A Helical Minibinder Against a RelE/ParE Family Toxin

A phenylalanine in a loop near the target's N-terminus, following a leucine and a proline, is the most distinctive residue of the site, which continues across helices rich in polar and charged side chains. The target is a type II toxin-antitoxin system RelE/ParE family toxin from Bacillaceae, possibly a single domain of it, and the binder has 93 residues. Every structure and outcome here comes from computational prediction, and none from an assay.

Target sequence: MAKKLFKLPFTQHVVHTQEVDDELSTITSKDSQNDFAEIIKDLDDFGTDMDFHRSKKQIKSLREGWWEIRVKQGGVYWRILFRKISRKKHPAEYGLVYMFRKKQNQITQKEWNKANKIAKREGWL

Starting binder: RRERAREILAGKGVSVEEVQRLAERFGERLSGEELEELLRELAEAFEEIERASTREEAVAIAKDFLERYAPRPIARLARVLNFRLYLFIRRRS

A model of the two together, with the target as the first chain:
């Protein structure tokens, strides 16, 4: 049962799932790698404070407590679906649940089903 | 010595030109001496990670690299390079 949670060396309040860890390892674009490092650190520092995130549009609120990280490079659109997993308002804790390359204009039901299954497994729903 | 670090980094997909461009993009100035030190330390980190026996040992090496540069005026550059070390750890496991 590989239910291990991970942190990047530069985060204190953001954890991620095995599925996200696996998918991060598939990024070949160096600009995408750089962008992920920066936005994950920004999430760690500022949470979902939209006053901070508004200009870069890299963080977006979705429905039912879901949020997304958005990274675009070279026509490739990456998404990480994440949730707030702590009751604290500051510093809040966040779980990165499911990462995928977006191939459709909308997040598909398959992608939602996967994200919900993973979040339920971790008790983050 | 300089050549060795650059050769190691090139094999890991990190060029000196990329590091300099990132430093410029972030507004984080590097002297020639600071750049050579950073490249040497990064190359050493990659080699130590490659020799590490466990993921925990490898992550500790990446964390040491980050902590060396976190208080310096190149913290963003160091973080991005640290992420490269982390991805290398993941790919080898």
């Amino acid at each position: 049962m590989a239910k291990k949670l991970f942190k990047l060396p530069f985060t204190q309040h953001v954890v991620h799932t095995q599925e996200v860890d696996d998918e991060l390892s598939t990024i070949t674009s160096k600009d995408s790698q750089n962008d992920f490092a920066e936005i994950i650190k920004d999430l760690d520092d500022f949470g979902t404070d939209m006053d901070f995130h508004r200009s870069k549009k890299q963080i977006k609120s979705l429905r039912e407590g879901w949020w997304e990280i958005r990274v675009k490079q070279g026509g490739v659109y990456w998404r990480i679906l994440f949730r707030k997993i702590s009751r604290k308002k500051h510093p809040a804790e966040y779980g990165l649940v499911y990462m995928f390359r977006k191939k459709q204009n909308q997040i598909t039901q398959k992608e939602w089903n996967k994200a919900n299954k993973i979040a339920k497994r971790e008790g983050w729903l | 010595r300089r050549e060795r670090a650059r050769e190691i980094l090139a094999g890991k997909g990190v060029s000196v030109e990329e590091v300099q461009r990132l430093a410029e993009r972030f507004g984080e100035r590097l002297s020639g001496e600071e750049l050579e030190e950073l490249l040497r330390e990064l190359a050493e980190a990659f080699e130590e990670i490659e020799r590490a026996s466990t993921r925990e040992e490898a992550v500790a090496i990446a964390k040491d690299f980050l902590e060396r540069y976190a208080p310096r005026p190149i913290a963003r550059l160091a973080r991005v390079l640290n992420f490269r070390l982390y991805l290398f750890i993941r790919r080898r496991s």

Each mutant is made from the best design so far, the incumbent, and compared with it. All mutations are in the binder.

The first mutant combines Phe26→Leu in helix 2 with Arg55→Lys and Ala62→Lys in helix 4, and its predicted hold on the target is far looser. No reliable pose emerges. In the incumbent, Arg55 rests against target Phe6 and forms a salt bridge with Asp21, while Phe26 and Ala62 only graze target Glu38 and Pro9, respectively. The loss cannot be assigned to any one mutation.

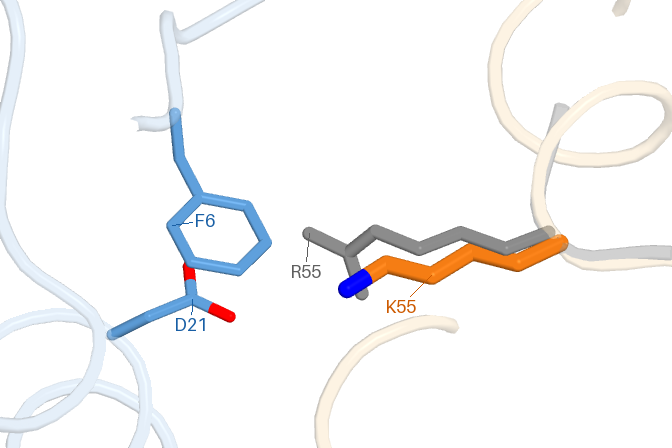
Arg55→Lys, overlaid on the incumbent's pose near target Phe6 and Asp21, with the old side chain gray, the new one orange and target residues blue. Only one of the repeated predictions is pictured each time, with dashes for its possible hydrogen bonds; the description keeps to bonds found in a majority of the models.

For the binder carrying Ala10→Phe in helix 1, predicted association is about on par with the incumbent. Neither side chain makes lasting contact with the target, so the added ring seems to have nothing to grip. The mutation is not kept.

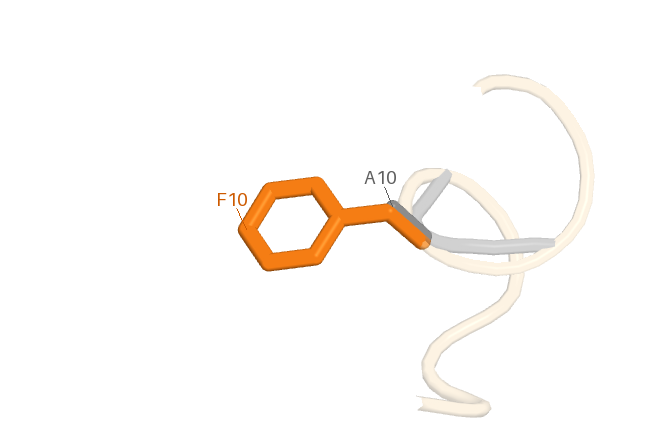
Ala10→Phe, with no target residue close enough to be drawn.

With Phe26→Trp, plus Tyr86→Phe and Arg90→Asn in helix 5, predicted affinity is diminished. Trp26 finds no steady partner. Phe86 still lies against target Leu8 and Pro9 but, lacking a hydroxyl, loses the tyrosine's hydrogen bonds to His16 and Asp21. Asn90 trades salt bridges with target Asp21 and Asp22 for hydrogen bonds to Asp21 and Ser25. The missing hydroxyl is a plausible cause, though it is not tested alone.

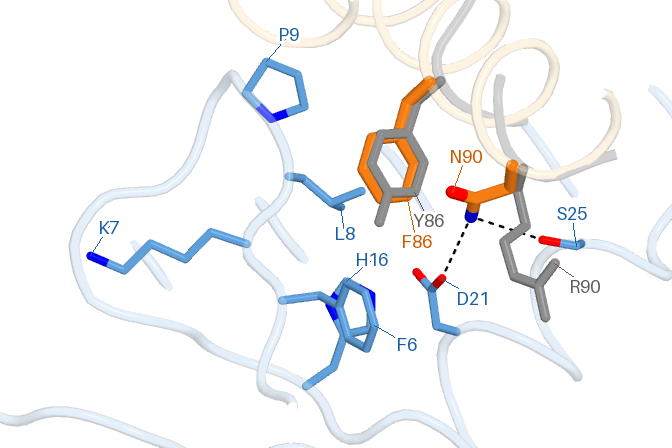
Tyr86→Phe and Arg90→Asn beside target Leu8, Pro9, His16, Asp21 and Ser25.

Following Phe83→Tyr in helix 5, the modelled complex is far less stable, with no dependable pose. The incumbent's phenylalanine nestles among target Leu8, Phe10, Gln33, Phe36 and Ala37. This largely nonpolar pocket probably offers an added hydroxyl neither room nor a hydrogen-bonding partner.

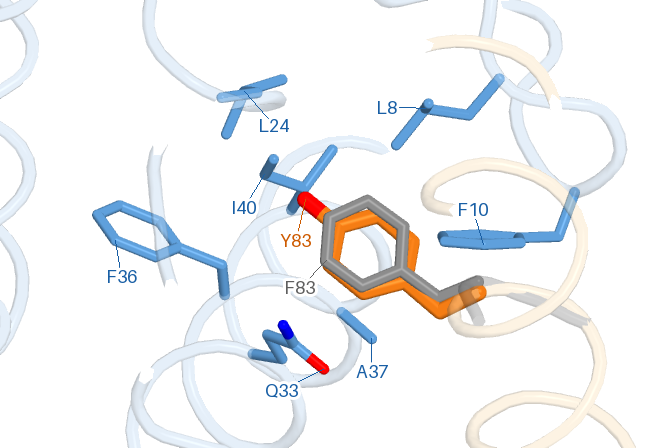
Phe83→Tyr, overlaid on the incumbent's pose among target Leu8, Phe10, Gln33, Phe36 and Ala37.

Combining Arg55→Lys and Glu56→Gln in helix 4 with Leu87→Ala in helix 5 makes the predicted hold far looser. Lys55 keeps the salt bridge to target Asp21 but leaves Phe6, and neutral Gln56 gives up the salt bridge to target Lys4. Ala87 is too short to reproduce the leucine's packing against target Leu24 and Gln33. Binder Phe83 also slips from target Phe36, so several losses may add up.

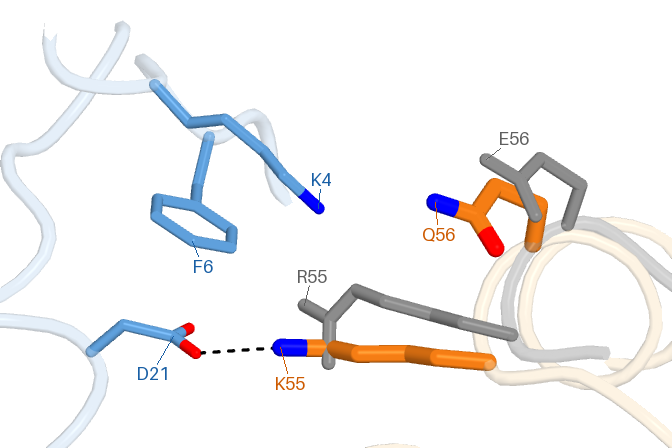
Arg55→Lys and Glu56→Gln near target Lys4, Phe6 and Asp21.

For the mutant carrying Leu66→Tyr in helix 4, predicted association is strongly favored. The leucine touches target Pro9 and Phe10, whereas the tyrosine concentrates on Phe10. Nearby, binder Ala62 settles against Pro9 and Asn82 reaches Phe10, although some contacts elsewhere lapse, including that of binder Leu87 with target Leu24. A better fit around the target's loop may explain the gain. This mutant becomes the incumbent.

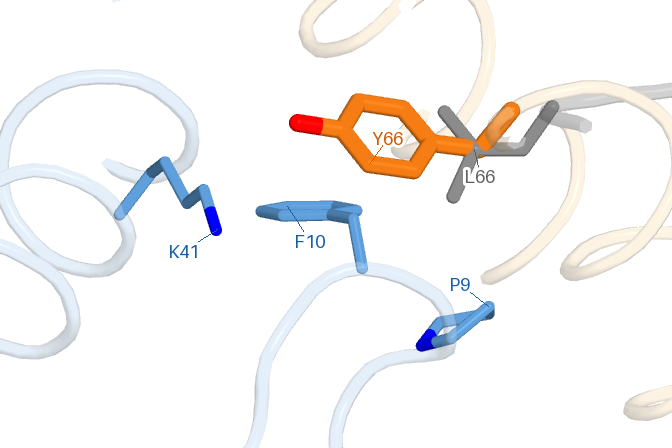
Leu66→Tyr beside target Pro9, Phe10 and Lys41.

With Val80→Met in helix 5, computed affinity falls sharply. Valine packs against target Asn34, and methionine extends to Ala37 and Glu38 as well. The wider contact does not itself explain the loss, but a long, flexible side chain may crowd a space suited to a compact one.

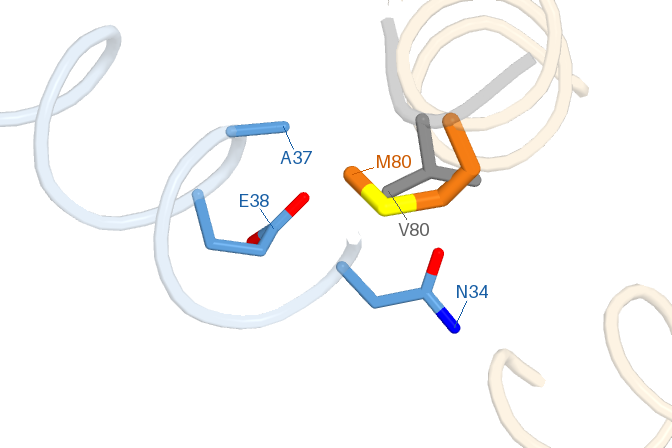
Val80→Met against target Asn34, Ala37 and Glu38.

Following Tyr66→Phe, the complex is predicted to be less stable. Both rings lie against target Phe10, so the comparison points to a contribution from the hydroxyl, although the contacts reveal no partner for it. Tyr66 stays.

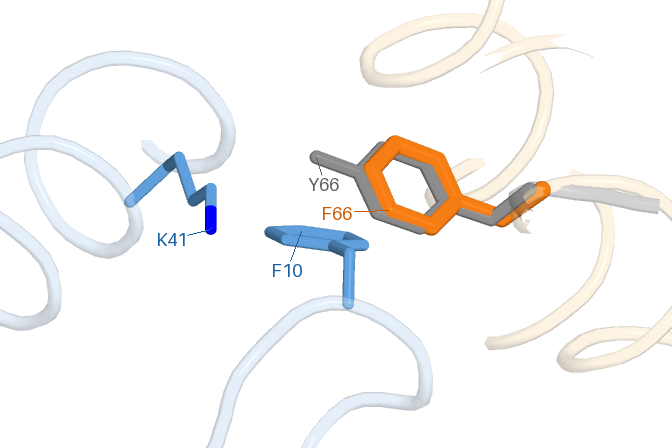
Tyr66→Phe near target Phe10 and Lys41.

The mutation Arg90→Ser in helix 5 tightens the predicted hold. Arginine forms salt bridges with target Asp21 and Asp22 and leans on Ser25, while serine simply hydrogen-bonds to Asp21. Meanwhile, binder Tyr86 gains packing against target His16 and Asp21, and Leu87 returns to Leu24. The small side chain may let the helix seat more closely, outweighing the lost charge pairs. Ser90 joins Tyr66 in the incumbent.

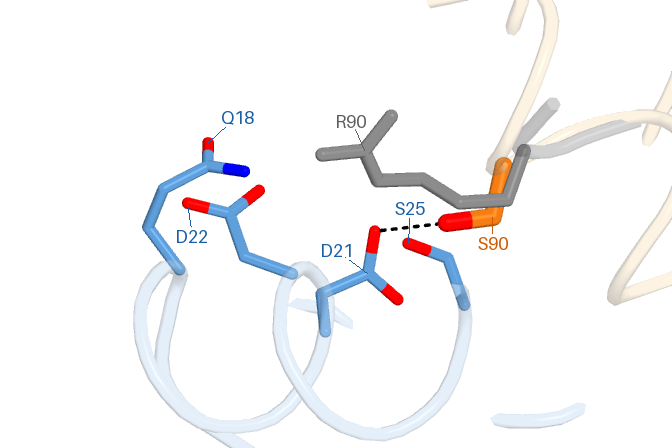
Arg90→Ser near target Gln18, Asp21, Asp22 and Ser25.

For the binder carrying Phe83→Met, Tyr86→Leu and Ser90→Gln, predicted association is strongly disfavored, and no convincing pose is found. Helix 5 loses the ring that fills the pocket beside target Phe10 and the tyrosine that bonds to His16 and Asp21, while a longer side chain replaces the serine at Asp21. Their separate effects are unresolved.

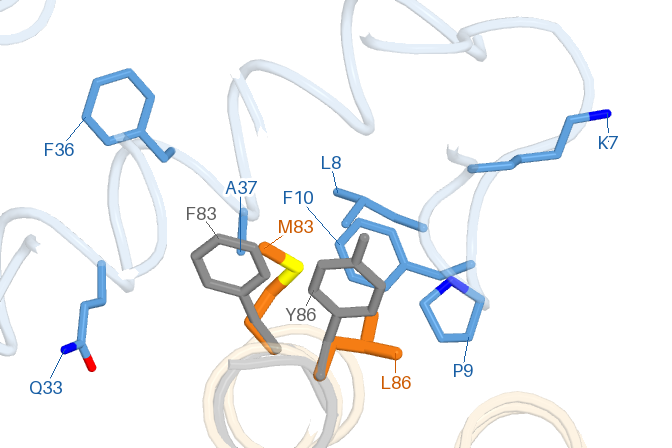
Phe83→Met and Tyr86→Leu, overlaid on the incumbent's pose near target Leu8, Pro9, Phe10, Phe36 and Ala37.

With Arg55→Met, Ala62→Ile and Phe83→Met, predicted affinity is greatly diminished. Met55 retains neither the packing on target Phe6 nor the salt bridge to Asp21. Met83 reaches target Leu8, Phe10 and Ala37 but misses Gln33 and Phe36, suggesting that hydrophobicity without the ring's shape fills the pocket poorly. Ile62 does press against target Pro9, but any benefit is hidden in the combination.

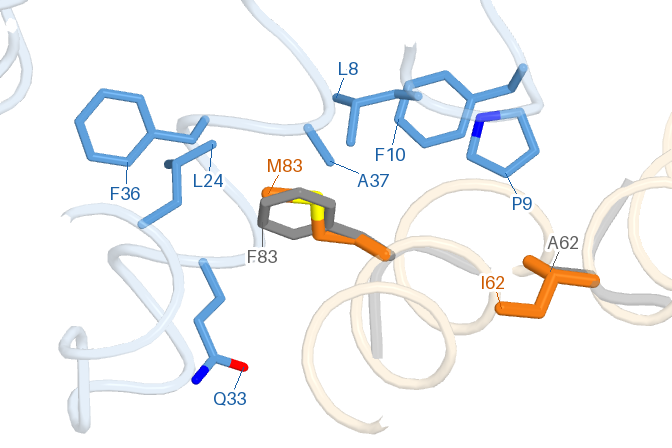
Phe83→Met and Ala62→Ile among target Leu8, Pro9, Phe10, Gln33, Phe36 and Ala37.

Following Lys63→Trp in helix 4, together with Tyr66→Val and Phe83→Asn, the modelled complex is much less stable and has no trustworthy pose. In the incumbent, Lys63 lies against target Pro9, and both aromatic residues contact Phe10. Removing those rings and placing a polar amide in a nonpolar pocket could each contribute, as could the tryptophan's bulk.

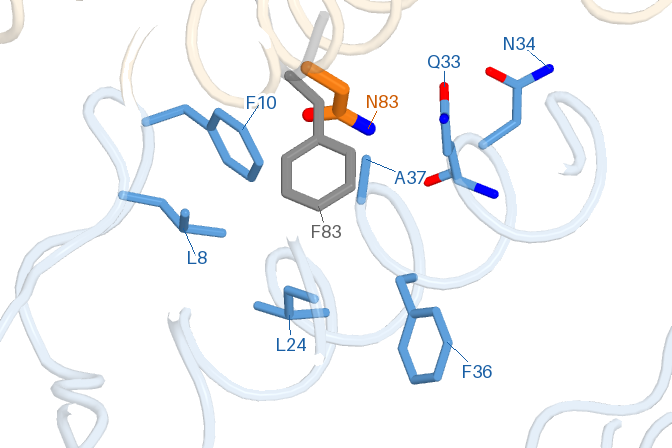
Phe83→Asn, overlaid on the incumbent's pose among target Leu8, Phe10, Gln33, Phe36 and Ala37.

Under Leu22→Ile in helix 2, the predicted hold is neither appreciably tighter nor looser. Both isomers only brush target Asn34, consistent with a peripheral position where branching matters little. The incumbent keeps its leucine.

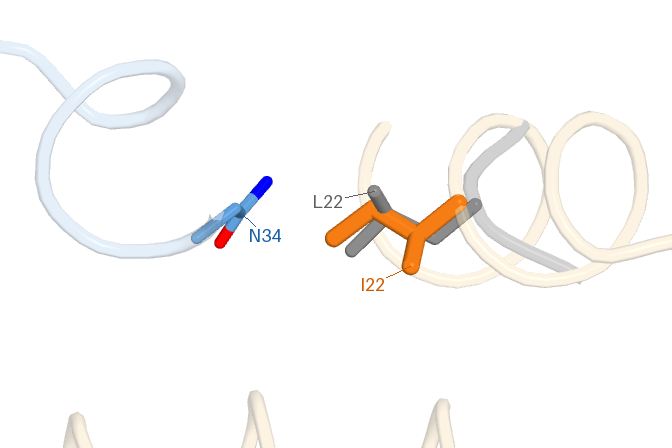
Leu22→Ile near target Asn34.

For the mutant carrying Arg1→Ser at the N-terminus, Arg40→Val in helix 3 and Asn82→Thr in helix 5, predicted association is favored. Positions 1 and 40 have no persistent target contact before or after, and Thr82 packs against target Pro9 and Phe10 just as asparagine does. Threonine's methyl group may suit that nonpolar surface, or shedding positive charge may help indirectly, but the contacts do not settle the question. All three mutations are carried forward.

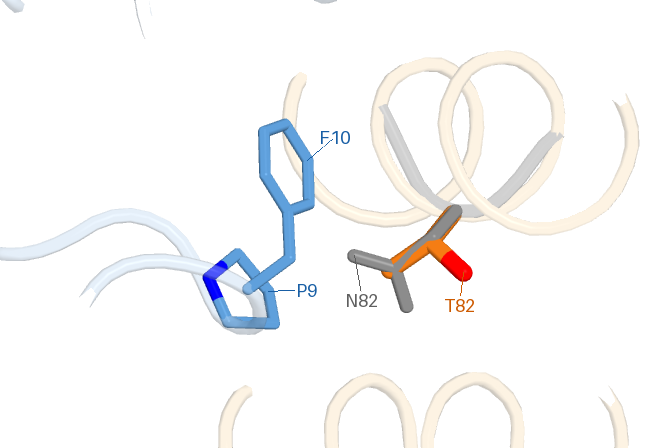
Asn82→Thr against target Pro9 and Phe10.

With Glu18→Asp in helix 2, plus Arg76→Lys and Tyr86→Asp in helix 5, computed affinity declines. The shorter Asp18 keeps its salt bridge to target Lys30 but loses the accompanying packing. Lys76 lets go of target Glu38, and binder Arg79 loses its salt bridge there too. Asp86 still touches target Leu8 and Pro9, but forfeits the tyrosine's hydrogen bonds and brings a negative charge close to Asp21. Repulsion and lost pairing probably both contribute.

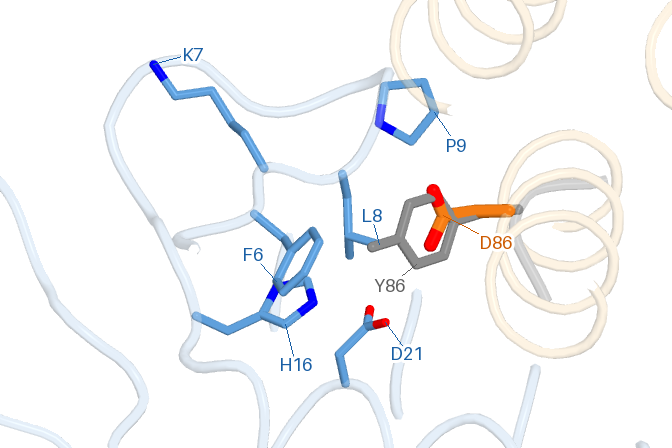
Tyr86→Asp near target Leu8, Pro9, His16 and Asp21.

Following Phe83→Pro, the predicted complex is far less stable, and the binder finds no reliable placement. Proline cannot span the pocket from target Leu8 to Phe36 as the phenylalanine does, and with no backbone amide hydrogen it is also likely to distort helix 5.

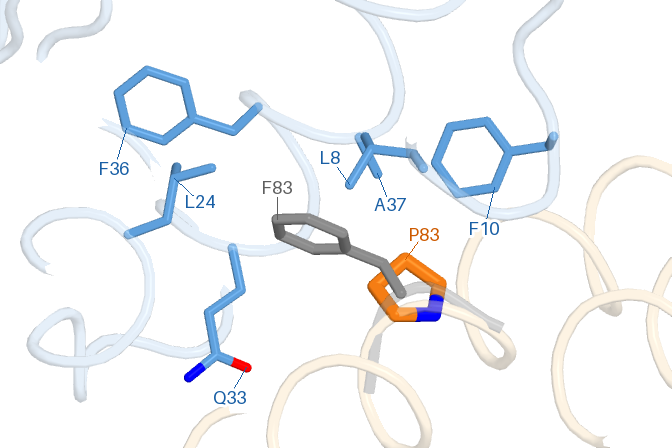
Phe83→Pro, overlaid on the incumbent's pose among target Leu8, Phe10, Leu24, Phe36 and Ala37.

The best design overall therefore carries Arg1→Ser, Arg40→Val, Leu66→Tyr, Asn82→Thr and Arg90→Ser. Its interface is modelled with confidence, and it is predicted to bind far better than the starting design.

Final binder: SRERAREILAGKGVSVEEVQRLAERFGERLSGEELEELLVELAEAFEEIERASTREEAVAIAKDFYERYAPRPIARLARVLTFRLYLFISRRS

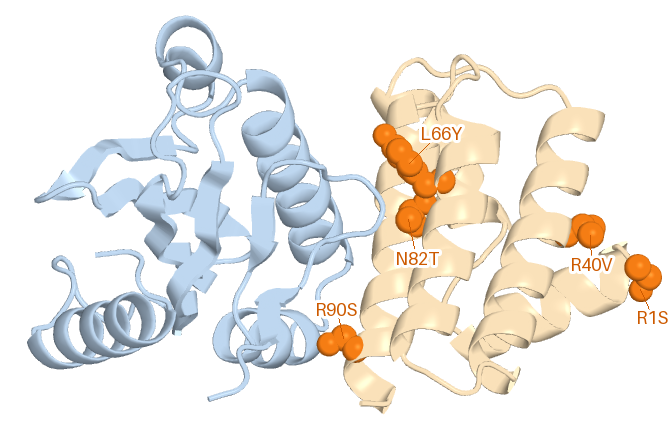
The whole final complex, with the target pale blue, the binder pale orange and the side chains that differ from the start as orange spheres.

The predictions favor a binder whose helix 5 carries the interface, supported by helix 4. Single mutations support phenylalanine at 83 in the pocket lined by target Leu8, Phe10 and Phe36, tyrosine at 66 against Phe10, compact valine at 80 against Asn34, and small, polar serine at 90 beside Asp21. Evidence from combined mutations is less direct, but is consistent with tyrosine at 86 bonding to target His16 and Asp21, leucine at 87 covering Leu24, threonine at 82 on Pro9 and Phe10, and arginines at 55 and 76 pairing with Asp21 and Glu38, respectively. The predictions argue against replacing Phe83, even with tyrosine, lengthening Val80 to methionine or removing the hydroxyl of Tyr66, and more tentatively against placing an acidic side chain beside target Asp21.